# Side-chain changes in a minibinder against a CHRD domain-containing protein

The target is a CHRD domain-containing protein from a Chloroflexota bacterium.

Target sequence: MVTPVHAPPPAAMVPMTAVFAIRPSSAGGAGGSVSVTLSGGTAHYHLVVTGLRPGSTHAIHDHLGSCAAAGSSNHLTVLAVPTASPAGVITVDTSVRAVDAGSGRIVIVYATANATVISGCADL

Starting binder sequence: DFFGFLKGKSVEEKMEYAENAIAKVEKMIKKEKSKKDKDNLEILLGYLKFFLAIVKQEKKENQ

None of these binders has been made or assayed, and all structures and binding effects are predictions.

## 1. L52W

L52W greatly reduces predicted binding. In the binder's second helix, both leucine and tryptophan rest against target loop residue S103. The much larger indole finds no new partner and may be hard to accommodate there.

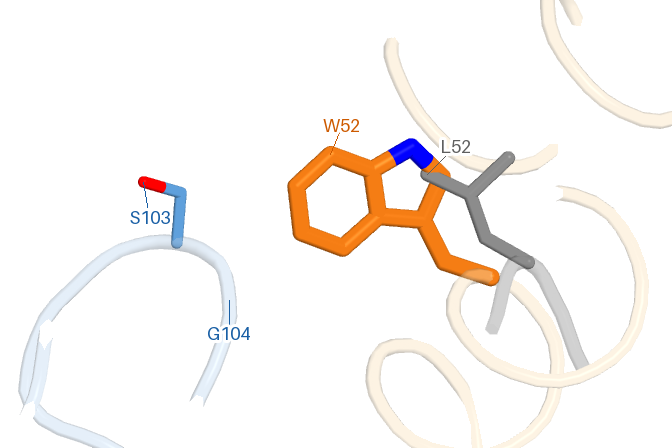
L52W beside target S103 and G104, with the old side chain gray, the new one orange and target residues blue. Here and below, any dashes link polar atoms that lie close in one sampled model; the text counts only contacts that most of the models share.

## 2. F51I

F51I is computed to be strongly unfavorable. Either side chain contacts target strand residue M16, so the contacts alone do not explain the loss. A flat aromatic ring may fit the methionine better than branched isoleucine does.

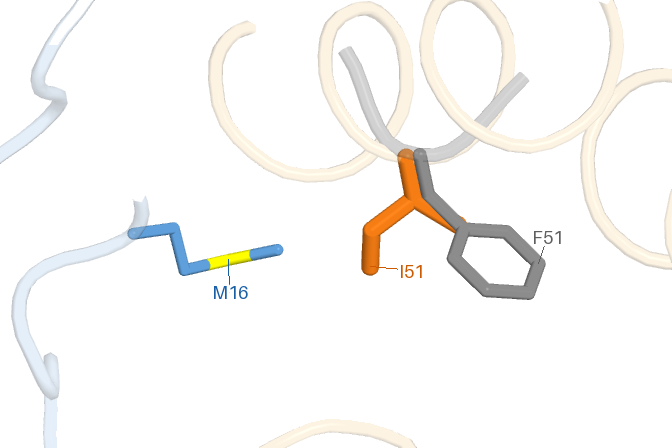
F51I next to target M16.

## 3. F3N, I43L and A53Y

With F3N, I43L and A53Y, the binder is far less likely to bind, by the model, and cannot be placed reliably. In the template, binder F3 meets target M16, I43 meets target G41, and A53 sits against target F20, G102 and S103. Tyrosine could crowd that last site, but no single mutation can be blamed.

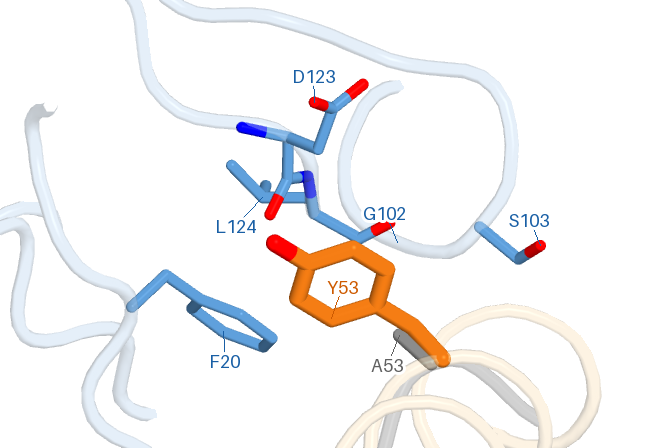
A53Y near target F20, G102 and S103, with the variant overlaid on the template's pose.

## 4. Y47N

Y47N is predicted to be highly deleterious and leaves the binding mode uncertain. Binder Y47 lies against target M13, M16, L38 and G40 and hydrogen-bonds to the backbone of L38 and G40. Asparagine probably lacks both the nonpolar surface and the reach to replace it.

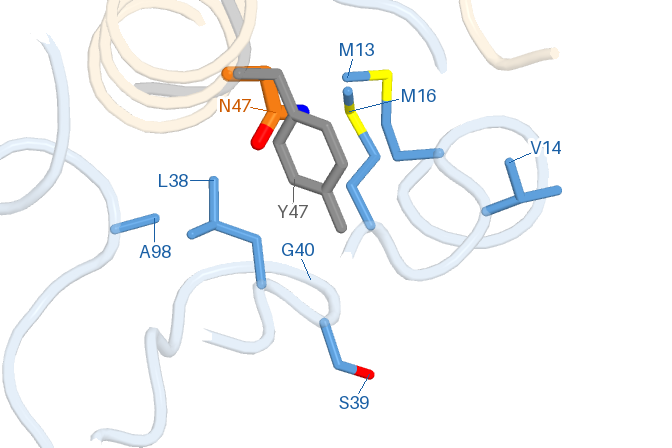
Y47N among target M13, M16, L38 and G40, with the variant overlaid on the template's pose.

## 5. L44A, L45S and F50Y

The modelled interaction gets much weaker with L44A, L45S and F50Y, and no dependable arrangement emerges. In the template, L44 grazes target A7 and M13, L45 covers target V99, and F50 occupies a largely hydrophobic patch of target M16, T17, A18, F20, V36 and L38. Lost leucine surface or a buried hydroxyl could each contribute.

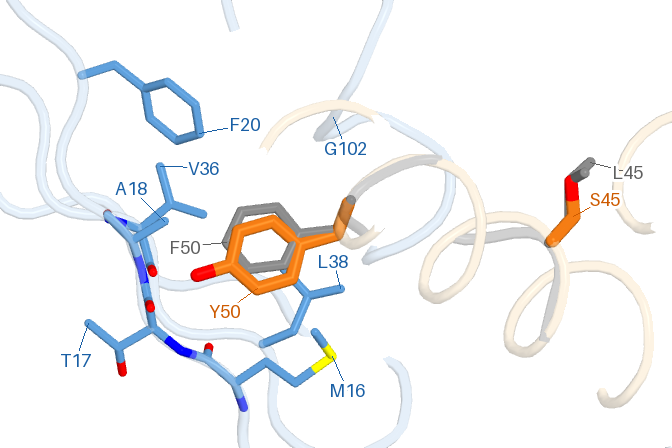
F50Y and L45S with target M16, F20, V36 and L38, the variant overlaid on the template's pose.

## 6. F2P

F2P improves predicted binding. In the binder's N-terminal loop, phenylalanine contacts target M13, whereas proline contacts V14 and M16. Binder F5 also settles against target H6, and binder Y47 gains a hydrogen bond to the target's V14 backbone. Proline's restricted backbone may help seat the loop, and this variant becomes the template.

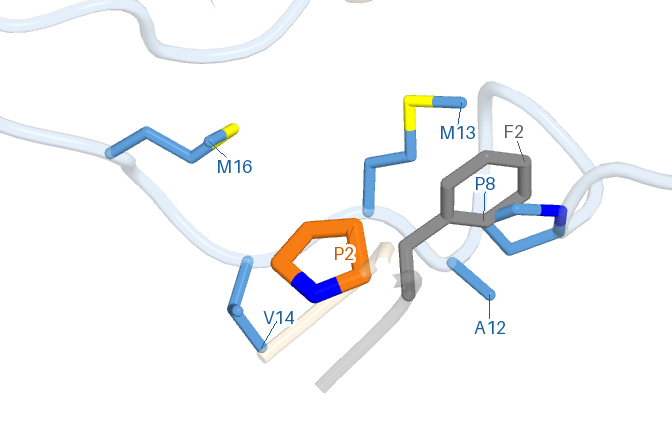
F2P alongside target M13, V14 and M16.

## 7. N40D

N40D is predicted to be neutral. In the second helix, asparagine only brushes target P10, while aspartate lies more fully against it. Proline offers the new charge no partner, and the template is retained.

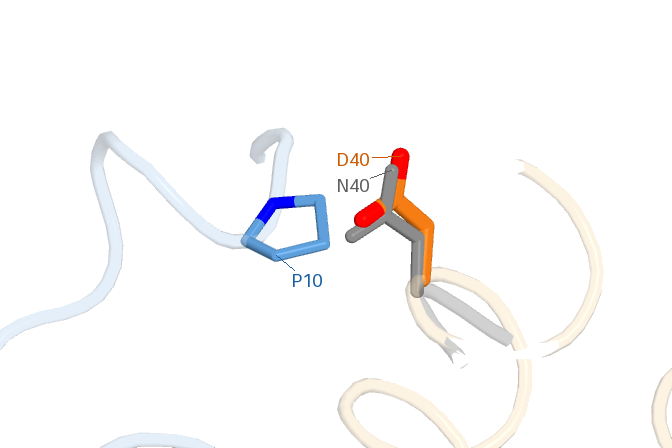
N40D beside target P10.

## 8. K60R

Predicted binding is essentially unchanged by K60R. Near the end of the second helix, lysine scarcely reaches target D123, whereas arginine hydrogen-bonds to its backbone. Such a peripheral bond may gain little over water, and it is not carried forward.

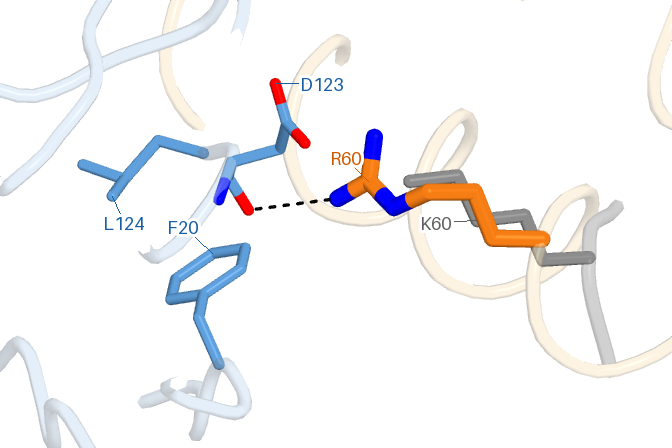
K60R near target D123 and L124.

## 9. K49H

K49H is computed to be unfavorable. Binder K49 shares a backbone hydrogen bond with target S103, but sits near the like charge of target R105. Histidine keeps that bond, contacts G102 and R105, and adds hydrogen bonds to S103 and R105. However, binder F5 loses target H6 and binder K56 loses its bond to S103, which may outweigh the gains.

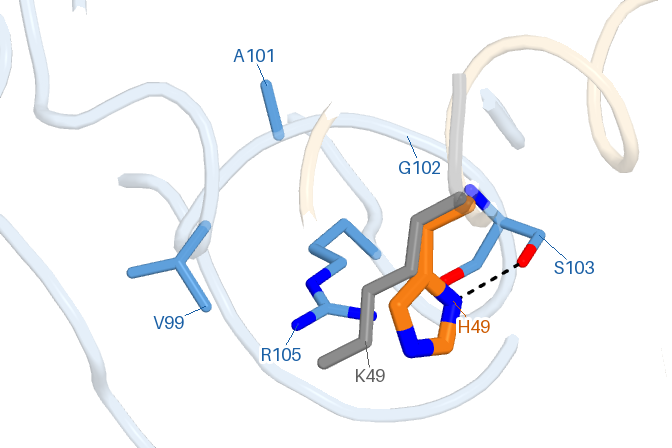
K49H with target G102, S103 and R105.

## 10. Y17W, I43V and K60D

Together, Y17W, I43V and K60D reduce predicted binding. In the first helix, W17 lacks tyrosine's hydrogen bond to the target's H6 backbone. V43 keeps target G41 but loses G40, and D60 gives up a faint contact with target D123. Binder P2 and Y47 also lose target V14, and binder L44 loses A7. The cost cannot be assigned to one mutation.

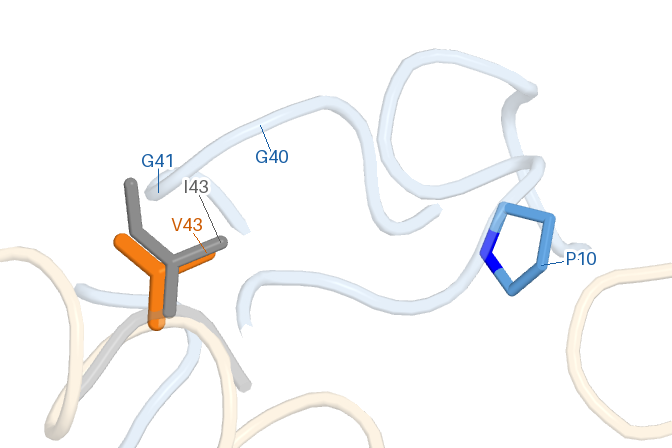
I43V beside target G40 and G41.

## 11. K49L

K49L makes the design more likely to bind, by the model. Leucine preserves the backbone bond to target S103, removes the positive charge near R105, and lies against V99, G102 and R105. Histidine is also mostly uncharged yet fares worse, so leucine's nonpolar fit probably matters beyond charge relief. The template now carries F2P and K49L.

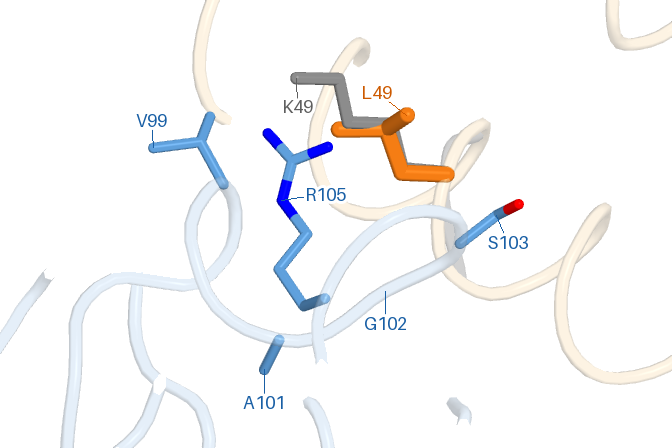
K49L against target V99, G102 and R105.

## 12. D1S

D1S leaves predicted binding about the same. At the binder's N-terminus, aspartate skims target V14, and serine skims both V14 and M16. Neither engages these nonpolar residues closely, and the template stands.

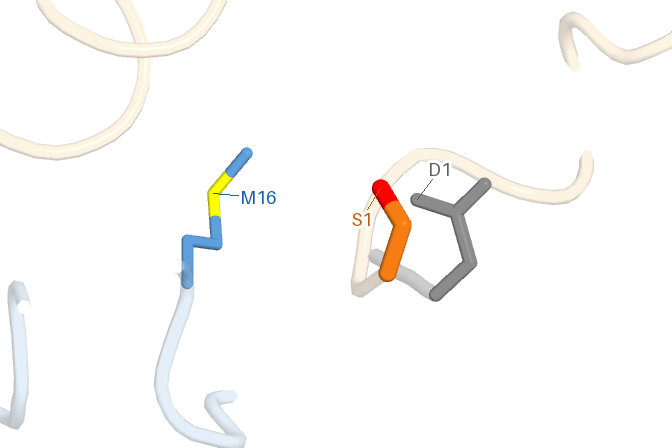
D1S near target M16.

## 13. Q57N

For Q57N, the computed effect is neutral. Both amides, late in the second helix, hydrogen-bond to the backbone of target V19 and lean on F20. The shorter side chain evidently reaches the same partners, and the template keeps glutamine.

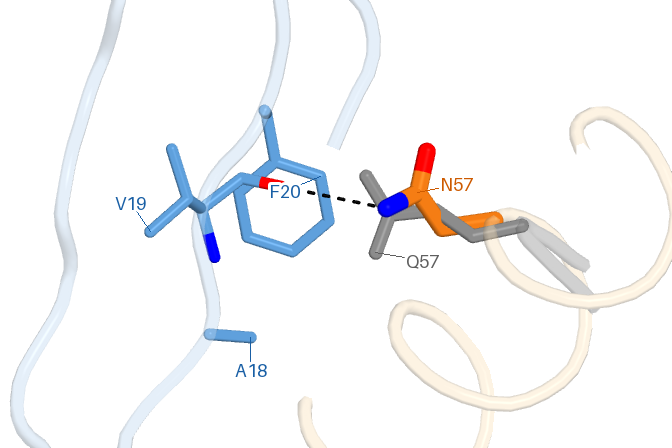
Q57N at target V19 and F20.

## 14. F5W

The modelled interaction holds steady with F5W. In this template, the loop phenylalanine makes only glancing contact with target H6, while tryptophan meets it more fully. The added contact brings no clear benefit and is not adopted.

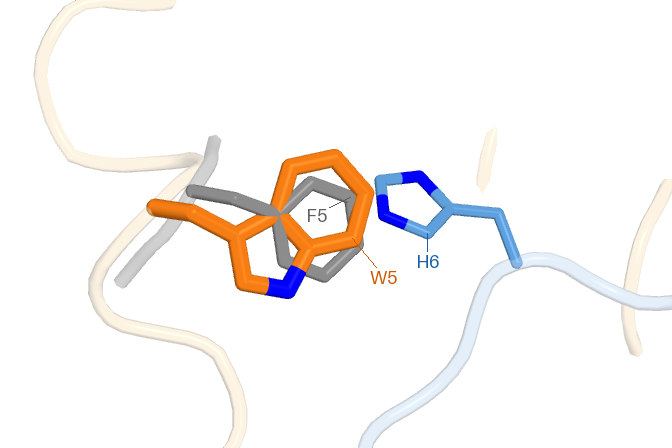
F5W next to target H6.

## 15. F50L

F50L is predicted to be neutral. Leucine retains target M16, A18, F20, V36 and L38, dropping only T17. Meanwhile, binder E42 gains target V99 and binder P2 loses M16. This patch appears to need hydrophobic bulk more than aromaticity, although F50 stays in the template.

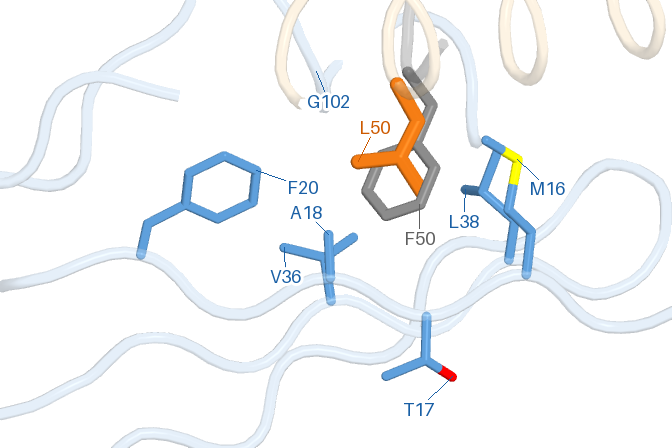
F50L among target M16, A18, F20, V36 and L38.

## 16. L44I

With L44I, predicted binding shows no real change. Leucine's light contacts with target A7 and M13 give way to isoleucine's contact with P10. This target loop seems to accept either isomer, and leucine remains.

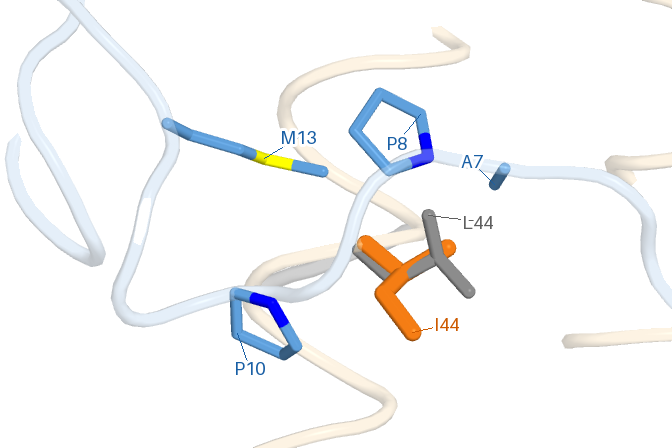
L44I near target A7, P10 and M13.

## 17. E42R

E42R is computed to be neither favorable nor unfavorable. Both side chains hardly reach target V99, which may explain why reversing the charge matters little. Binder P2 and F3 gain target P8, and binder Y17 closes against H6, but the template does not change.

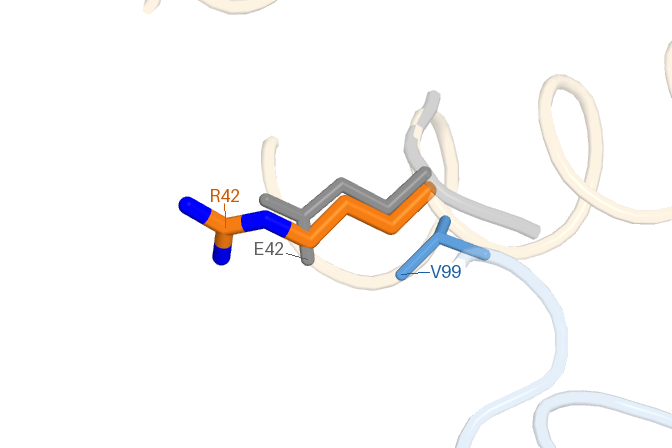
E42R beside target V99.

## 18. D1S, N40D and Q57N

Combining D1S, N40D and Q57N strengthens the modelled interaction. S1 skims target V14 and M16, D40 gives up asparagine's contact with target P10, and N57 keeps target V19 and F20. Binder P2 gains target P8, and binder Y17 rests against H6, but similar gains accompany the neutral E42R, so contacts do not explain the benefit. Each mutation is neutral alone, suggesting that small effects add up. All three enter the template.

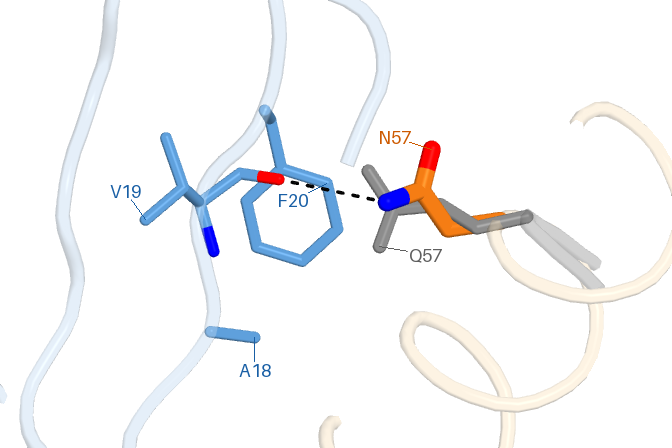
Q57N with target A18, V19 and F20.

## 19. F3W

F3W is predicted to be deleterious. Binder F3 contacts target P8 and M16, whereas tryptophan only grazes M16. Binder P2, Y17 and L44 also lose contact with target V14, H6 and M13, respectively. The larger ring probably unsettles the binder's loop, so phenylalanine is retained.

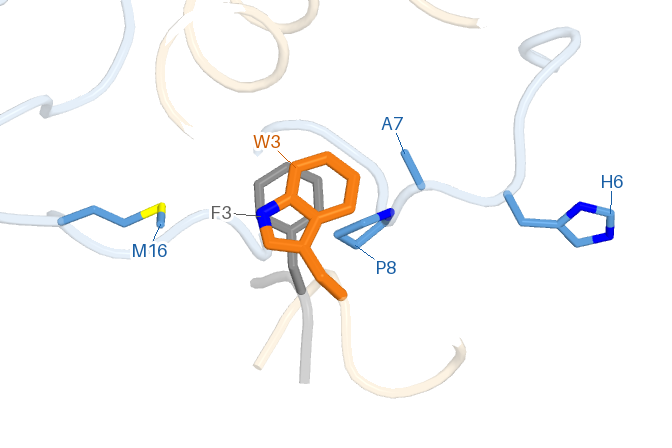
F3W near target P8 and M16.

## What the target favors

The best design is variant 18, which carries D1S, F2P, N40D, K49L and Q57N. Its predicted binding is greatly improved over the start, and its interface is modelled with confidence.

Final binder sequence: SPFGFLKGKSVEEKMEYAENAIAKVEKMIKKEKSKKDKDDLEILLGYLLFFLAIVKNEKKENQ

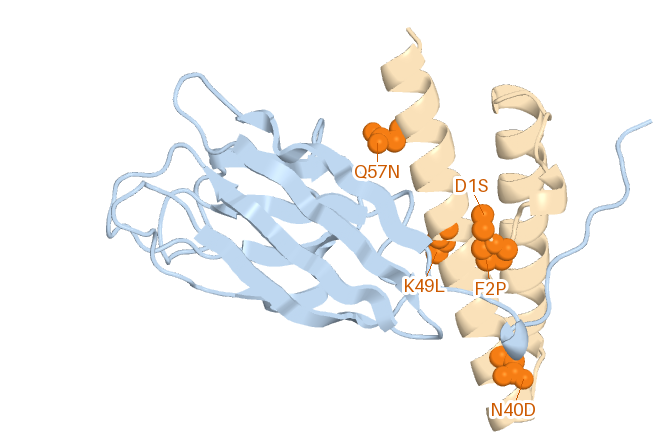
The final complex, with the target pale blue, the binder pale orange and side chains that differ from the start as orange spheres.

The predictions favor a nonpolar face on the binder's second helix, set against the target strands around M16, F20 and L38. Binder position 47 suits tyrosine, which combines packing with hydrogen bonds to the target backbone. Position 50 takes phenylalanine or leucine, and position 51 prefers phenylalanine to isoleucine. Along the target's V99–R105 stretch, leucine is favored at binder positions 49 and 52. At position 57, either amide can bond to the target's V19 backbone. In the binder's loop, proline at 2 and phenylalanine at 3 suit the target's P8–M16 segment.

The model disfavors tryptophan at binder positions 3 and 52, asparagine at 47, and lysine or histidine at 49. Binder Y17, I43, L45 and A53 are prudent to keep, although they are changed only in combinations. Extra contacts at the margins, as at positions 5 and 60, bring no predicted gain on their own.